Redesigning a minibinder against RecO

The target is the DNA repair protein RecO, from the Terrabacteria group.

Target sequence: MLNKWEGIVLKTQPYGETNKIVTFMTREAGKVTAMARGAKKPSSRLASVTQPFTYGSFLIQQGRGMGTVQQGEPLESMRHIREDIVATAYASYAVELVDRLIESEKVEPYAFEVLVQALRAIEEGYDPEAIALFVEWKMLPFTGVQPILHECASCSAVDGEFAFSFTQGGFLCHRCFHQDPYIIRLTPTQLKLIRMFYSVPIEKIGKLTLKKETKKFIKKISTTIYEEQTGMRLKSKSFIEQLERAPQLFGANFESKKEASEETENPQADEN

Starting binder sequence: MTKEEEIKRLIKEFMKKFEEEYDDDDDDLAEELKEFIRDLKALMKKNAGNLTWGDIFQIFLFGDQ

Co-folded model of the target and the binder:
Amino acid sequence: MLNKWEGIVLKTQPYGETNKIVTFMTREAGKVTAMARGAKKPSSRLASVTQPFTYGSFLIQQGRGMGTVQQGEPLESMRHIREDIVATAYASYAVELVDRLIESEKVEPYAFEVLVQALRAIEEGYDPEAIALFVEWKMLPFTGVQPILHECASCSAVDGEFAFSFTQGGFLCHRCFHQDPYIIRLTPTQLKLIRMFYSVPIEKIGKLTLKKETKKFIKKISTTIYEEQTGMRLKSKSFIEQLERAPQLFGANFESKKEASEETENPQADEN
Amino acid sequence: MTKEEEIKRLIKEFMKKFEEEYDDDDDDLAEELKEFIRDLKALMKKNAGNLTWGDIFQIFLFGDQ
């Protein structure tokens, strides 16, 4: 069966002297693996389009075993990501996270869209650290430990003072604080930040300008969920932690290379 | 030794230095990272520009699969 799918190149592995085994995240068929024959040859029509992070349209022949890539046309090459070590590190993190959380051949259009929007934003020069944080929050539904953020996880109250509870899996109102001896008390601003990170539309991933303190706070919550509650340990995360300790060594500027068009500071305006 | 094997070796050496508990001395960490990046850049130059950061991270993340 010959299929035309939109795909993102997640990972490639050499196979023999000239071939690549390519794993795609596809819009239509989920995560699939296919042989790209001759793709290691510089003259191959498949060489450039099967590079990591490439978003393309692929003609994949499926049979009884692993499929075969017949043709590929780039939709967005993501070339600038591969040229910059910081962009590559965070793009690789987004890829590793999606690869770990998404089962083979299970159709997950939401995860596909999260990844393509993240890579596009990184490619365009938006803040890759902020983008990776948004990806973490958008991928929470696939972890089994998605927090309850619209009401108290215990009593469903929507009003009052709130704290975050890892053991109770979300917000707790002041009447339920006793249920977790290790709650994280939240300011009204921090409460709004957690809800914003969870609810921001996919197409706006990374386009918001985030202060350093905001990134630190949100990262603490998501890192605890992923590492403590899911037990996930991603190799790219370890590398990123080292990058963040010595950014000057990479020429790294964690601020957006593209001036945010939304940098106009316009807090929620009152209605007239 | 293939370029993939050399990249795996460099990554293994770096991660080995990293697995001990961190000291409060960030200068030692910065020097280790600097050496790692320098060695990788030298390898990329040997490959005449056909080796990208994307390729290096693919080996780092998925090279044993």
């Amino acid at each position: 069966m010959l299929n035309k799918w939109e795909g993102i190149v997640l990972k490639t592995q050499p196979y023999g002297e000239t071939n690549k085994i390519v794993t795609f995240m596809t819009r239509e068929a989920g995560k699939v693996t296919a042989m790209a024959r001759g793709a290691k040859k510089p003259s191959s029509r498949l060489a450039s389009v099967t590079q990591p992070f490439t978003y393309g349209s692929f003609l994949i022949q499926q049979g009884r075993g692993m499929g075969t890539v017949q043709q590929g046309e780039p939709l967005e090459s993501m070339r600038h990501i591969r040229e910059d070590i910081v962009a590559t590190a965070y793009a690789s993190y987004a890829v590793e996270l999606v690869d770990r959380l998404i089962e083979s051949e299970k159709v997950e259009p939401y995860a596909f869209e999260v990844l393509v929007q993240a890579l596009r934003a990184i490619e365009e020069g938006y803040d890759p650290e902020a983008i990776a944080l948004f990806v973490e929050w958008k991928m929470l539904p696939f972890t089994g430990v998605q927090p309850i953020l619209h009401e108290c996880a215990s009593c469903s109250a929507v009003d009052g003072e709130f704290a975050f509870s890892f053991t109770q899996g979300g917000f707790l109102c002041h009447r339920c604080f006793h249920q977790d001896p290790y709650i994280i008390r939240l300011t009204p601003t921090q409460l709004k930040l957690i809800r914003m990170f969870y609810s921001v539309p996919i197409e706006k991933i990374g386009k918001l300008t985030l202060k350093k303190e905001t990134k630190k706070f949100i990262k603490k919550i998501s890192t605890t969920i992923y590492e403590e509650q899911t037990g996930m340990r991603l190799k790219s995360k370890s590398f990123i932690e080292q990058l963040e300790r010595a950014p000057q060594l990479f020429g790294a500027n964690f601020e957006s290379k593209k001036e945010a068009s939304e940098e106009t500071e316009n807090p929620q305006a009152d209605e007239n | 030794m293939t370029k993939e094997e050399e990249i795996k070796r460099l990554i293994k050496e770096f991660m080995k230095k990293f697995e001990e508990e961190y000291d409060d001395d960030d200068d030692d960490l910065a020097e280790e990272l600097k050496e790692f990046i320098r060695d990788l850049k030298a390898l990329m130059k040997k490959n005449a520009g056909n080796l990208t950061w994307g390729d290096i991270f693919q080996i780092f993340l998925f090279g044993d699969q």

All structures and binding effects here are computed estimates, untested by experiment.

Problem: The binder's Phe62, in helix 3, rests against RecO's Lys11. How is binding affected by F62N?

Solution: Negatively, by prediction, so the starting design remains the incumbent, the best so far. Asn62 hydrogen bonds to the backbone of RecO's Thr12, but the Lys11 packing goes, as does a bond from the binder's Gln58 to RecO's Leu10. The new bond probably cannot repay those losses.

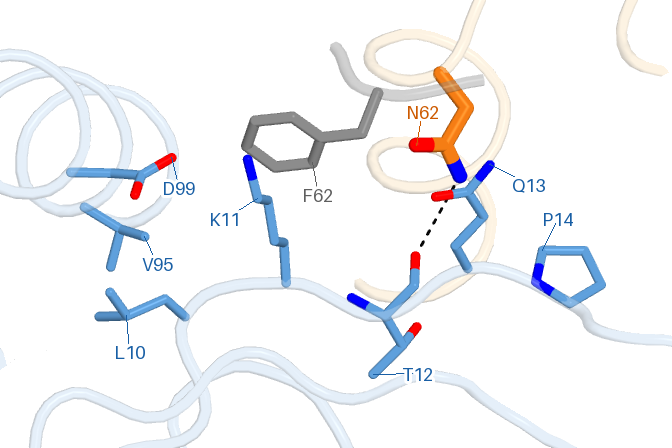
F62N near RecO's Lys11 and Thr12, with the old side chain gray, the new one orange and target residues blue. In every panel, a dashed line is a polar contact in that particular model; the description keeps to bonds found in a majority of the models.

Problem: The binder's Phe18, in helix 1, leans on RecO's Gln242. What is the net effect of F18L?

Solution: Essentially none is predicted, and the incumbent stays. Leucine keeps the contact, suggesting that it does not require a ring.

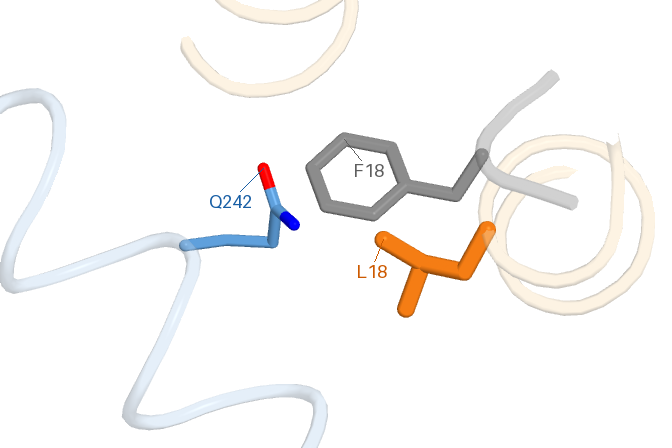
F18L beside RecO's Gln242.

Problem: In helix 3, the binder's Leu61 sits among RecO's Ser92, Glu96, Lys235 and Ser236. Which binds more tightly, the L61Q mutant or the incumbent?

Solution: The incumbent, as modeled. Glutamine hydrogen bonds to Glu96 and the Ser92 backbone but leaves Lys235. Pulling its polar amide out of water may cost more than those bonds return.

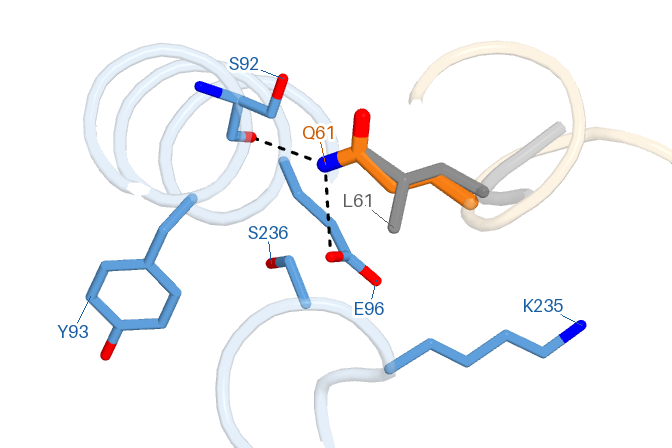
L61Q among RecO's Ser92, Glu96, Lys235 and Ser236.

Problem: On the same helix, Gln58 bonds to the backbone of RecO's Leu10 and Thr12 and touches its Lys11 and Pro52, while the binder's Phe60 meets RecO's Lys235 and Phe239. Does binding go down after Q58R and F60L?

Solution: Yes, predicted binding falls, and the pair is dropped. Arg58 only grazes RecO's Thr12 and Pro14, and Leu60 retains just Phe239. Losing the backbone bonds is a plausible cause, though this mutant cannot separate the changes.

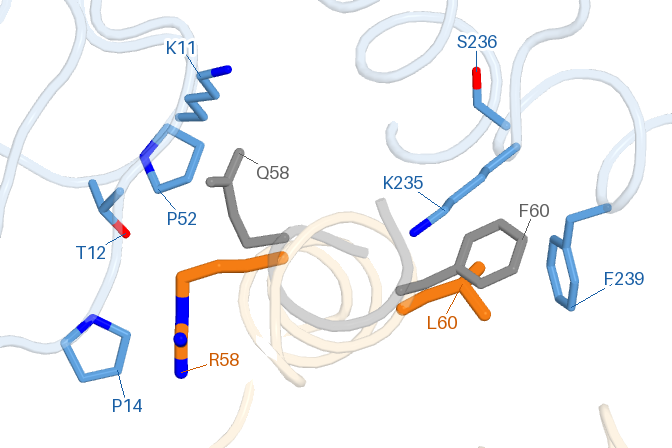
Q58R and F60L with RecO's Thr12, Pro14, Lys235 and Phe239.

Problem: The binder's Leu29, in helix 2, brushes RecO's Gln242 and Arg245, while its Leu61 still meets RecO's Ser92, Glu96, Lys235 and Ser236. How do L29R and L61V affect binding?

Solution: Positively, by prediction, and both join the incumbent. Val61 keeps Glu96 and Ser236, while the binder's Leu33, Ile37 and Phe62 gain packing against RecO's Phe239, Ile85 and Val95, respectively. Arg29 lands near the like charge of Arg245, normally a drawback. The smaller valine may let the helices settle better, but neither change can be credited alone.

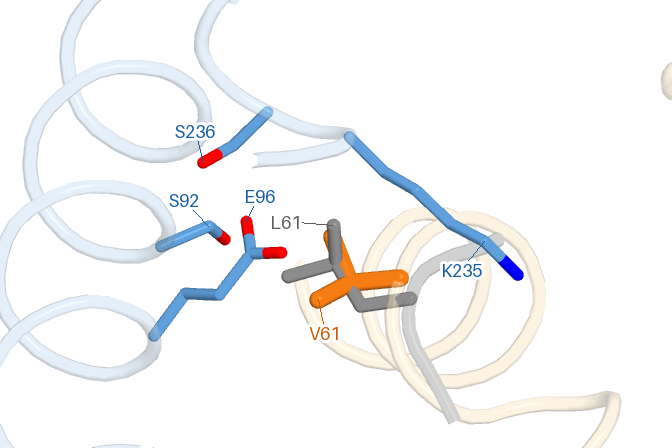
L61V near RecO's Glu96 and Ser236.

Problem: The binder's Glu4, in helix 1, and Ala30, in helix 2, just reach RecO's Pro14 and Leu249, respectively. What is the net effect of E4K with A30G?

Solution: A net loss in predicted binding, so neither is kept. Lys4 finds no lasting partner, Gly30 still skims Leu249, and the binder's Ile37 leaves RecO's Phe239. Glycine may loosen the helix, although the charge reversal could also matter.

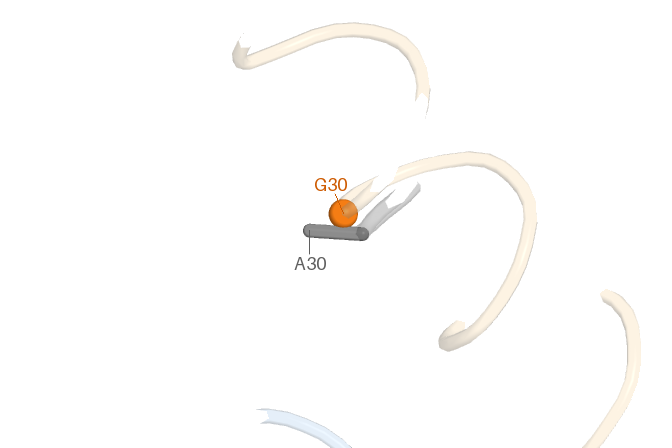
A30G, with the old binder overlaid on the new pose.

Problem: The binder's Phe14, in helix 1, has no consistent contact with RecO. Which binds more tightly, the F14Y mutant or the incumbent?

Solution: The mutant is expected to, and it becomes the incumbent. Tyr14 lies against RecO's Gln242 and hydrogen bonds to it, while the binder's Leu33 trades RecO's Phe250 for Leu243. The hydroxyl apparently adds a polar link without sacrificing the ring.

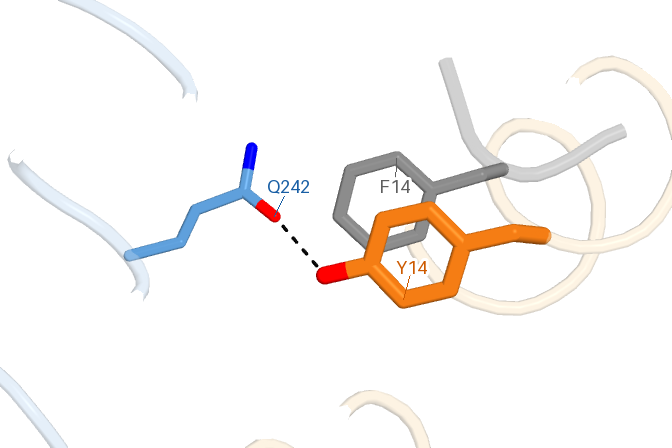
F14Y beside RecO's Gln242.

Problem: The binder's Trp53, in helix 3, shares a backbone hydrogen bond with RecO's Arg82 and spreads over that residue, Glu83, Asp84, Ile85 and Thr88. Does binding drop after W53E?

Solution: Yes, predicted binding drops sharply, and tryptophan stays. The mutant cannot be placed reliably on RecO, so its contacts are uncertain. A smaller, charged side chain probably cannot replace the broad ring, especially beside two acidic target residues.

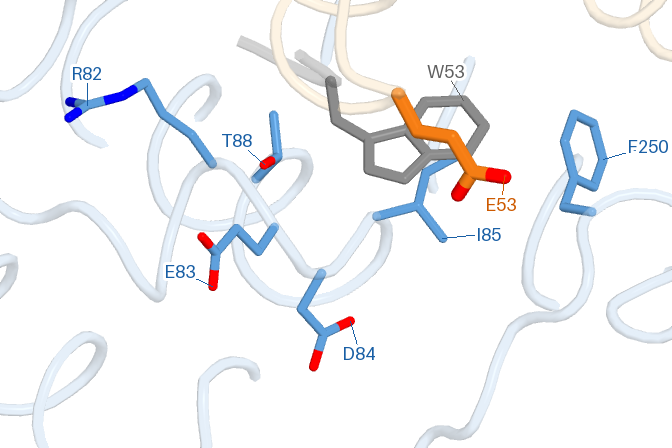
W53E with RecO's Arg82, Glu83, Asp84, Ile85 and Thr88.

Problem: The binder's Phe60 still lies against RecO's Lys235 and Phe239. How is binding affected by F60L alone?

Solution: Positively, in the prediction, and the change is carried forward. Leu60 keeps Phe239 and gives up Lys235, while the binder's Phe62 gains RecO's Glu96. A smaller hydrophobic group may seat helix 3 better. This also points to Q58R as the earlier liability, although the incumbent has since changed.

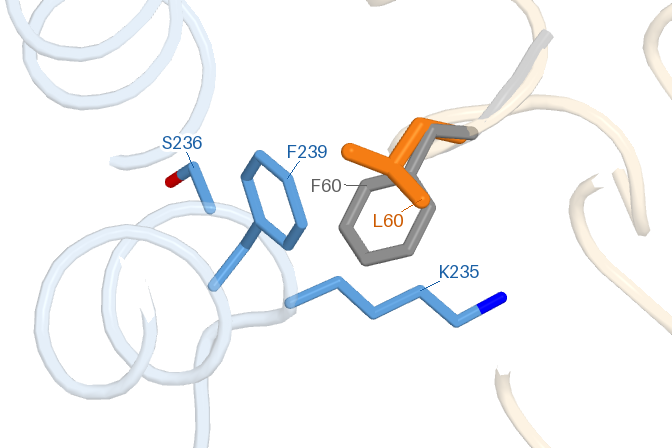
F60L near RecO's Lys235 and Phe239.

Problem: The binder's Glu4 now grazes RecO's Pro14 and Lys40. What is the net effect of E4D?

Solution: No clear effect is predicted, so glutamate stays. Asp4 forms a salt bridge with Lys40, but a charge pair at the rim may gain little when water competes for both partners.

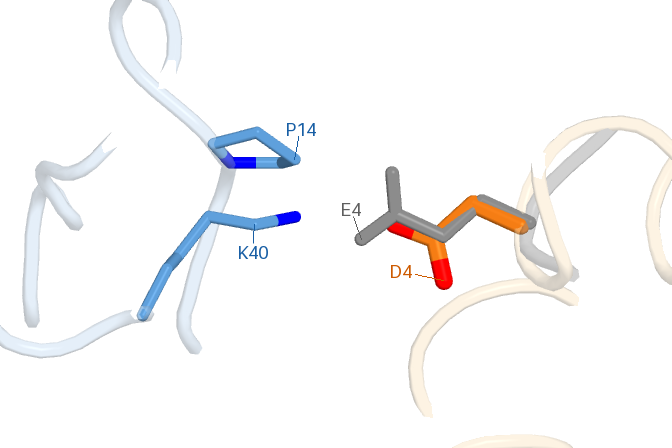
E4D near RecO's Pro14 and Lys40.

Problem: The binder's Lys34, in helix 2, rests on RecO's Leu249. Which binds more tightly, the K34Q mutant or the incumbent?

Solution: Neither; they look equivalent as modeled, and lysine remains. Glutamine touches the same leucine, so the contact probably depends on side-chain carbons more than charge.

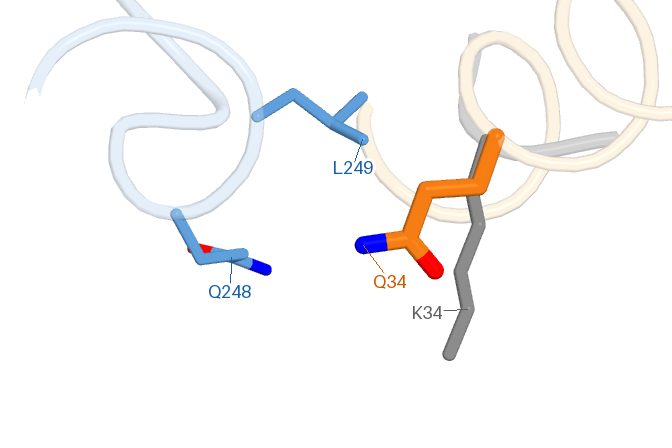
K34Q beside RecO's Gln248 and Leu249.

Problem: Next door, the binder's Leu33 nestles among RecO's Phe239, Leu243 and Leu249. Does binding go down after L33W?

Solution: Yes, computed binding declines, and leucine is retained. Tryptophan reaches RecO's Phe239, Gln242 and Phe250, but the binder's Tyr14 and Phe18 both lose Gln242. The bulky ring seems to make its contacts at its neighbors' expense.

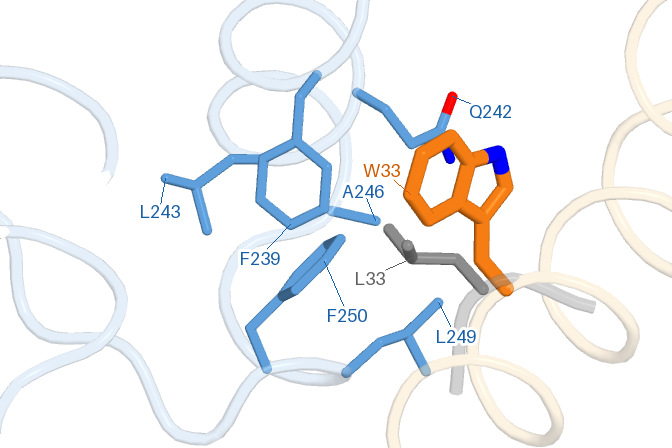
L33W among RecO's Phe239, Gln242, Leu243, Leu249 and Phe250.

Problem: The binder's Phe36, also in helix 2, presses against RecO's Phe239. How does F36H affect binding?

Solution: Very negatively, by prediction, so the incumbent stands. His36 holds no stable contact with RecO, the binder's Leu33 loses its hydrophobic partners, and its Leu10 and Tyr14 now meet RecO's Phe250. The more polar ring probably disrupts the nonpolar cluster and shifts the binder.

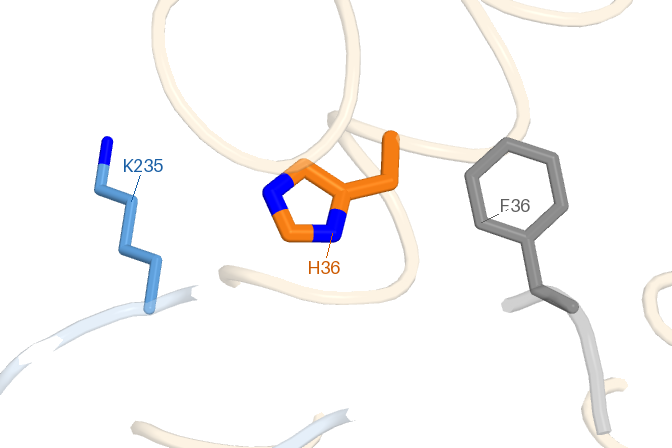
F36H near RecO's Lys235, with the old binder overlaid on the new pose.

Problem: The binder's Ala30 now sits against RecO's Ala246, and its Glu4 still skims RecO's Pro14 and Lys40. What is the net effect of E4D with A30I?

Solution: A large predicted loss, and both are discarded. Asp4 has no regular partner, and Ile30 still touches Ala246, but the binder's Tyr14 loses RecO's Gln242. Since E4D alone is neutral, isoleucine is the likely cause, perhaps wedging the surfaces apart.

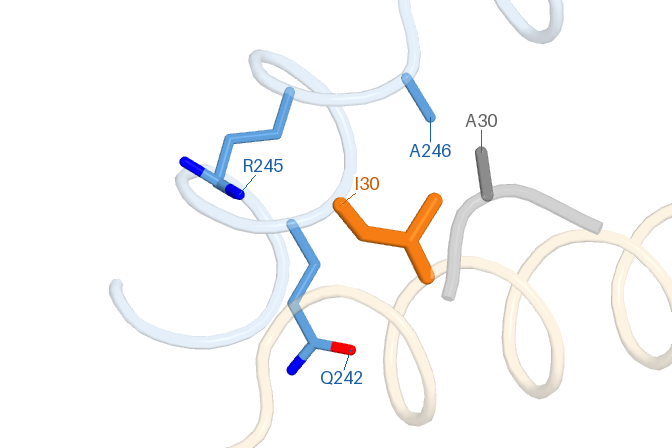
A30I near RecO's Gln242, Arg245 and Ala246.

Problem: The binder's Asn47, in helix 2, makes no persistent contact with RecO. Which binds more tightly, the N47Y mutant or the incumbent?

Solution: Neither has a predicted edge, and asparagine stays. Tyrosine does not engage RecO either, presumably because the position lies outside the interface.

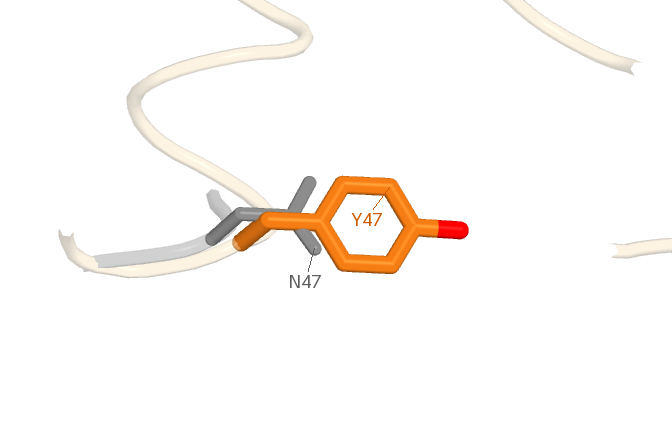
N47Y, with no target residue close enough to show.

The best design overall carries F14Y, L29R, F60L and L61V, and is predicted to bind far better than the start, with a confidently modeled interface.

Final binder sequence: MTKEEEIKRLIKEYMKKFEEEYDDDDDDRAEELKEFIRDLKALMKKNAGNLTWGDIFQILVFGDQ

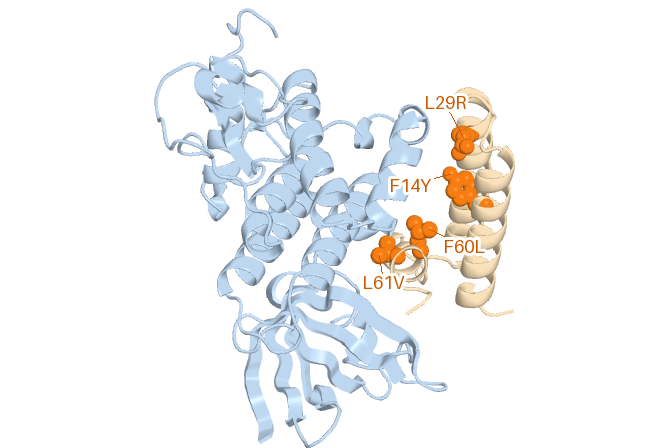
The final complex, with RecO pale blue, the binder pale orange and the changed side chains as orange spheres.

The predictions favor a largely hydrophobic interface with a few well-placed hydrogen bonds. On binder helix 3, that means a broad Trp53 over RecO's Arg82 to Thr88 region, Gln58 bonding to the target backbone, and an aromatic Phe62. The binder's Phe57 also packs widely, though it is never varied. Leucine is preferred to phenylalanine at 60, and 61 appears to suit a nonpolar side chain, with valine tested only alongside Arg29.

Around RecO's Phe239 to Leu249 stretch, the favored binder has a nonpolar Phe36, a medium-sized Leu33, a small Ala30, and Tyr14 bonding to the target's Gln242. The predictions argue against polar replacements at binder positions 36, 53, 61 and 62, and against extra bulk at 30 and 33. They also caution against trusting a new hydrogen bond or salt bridge before checking what happens to the packing around it.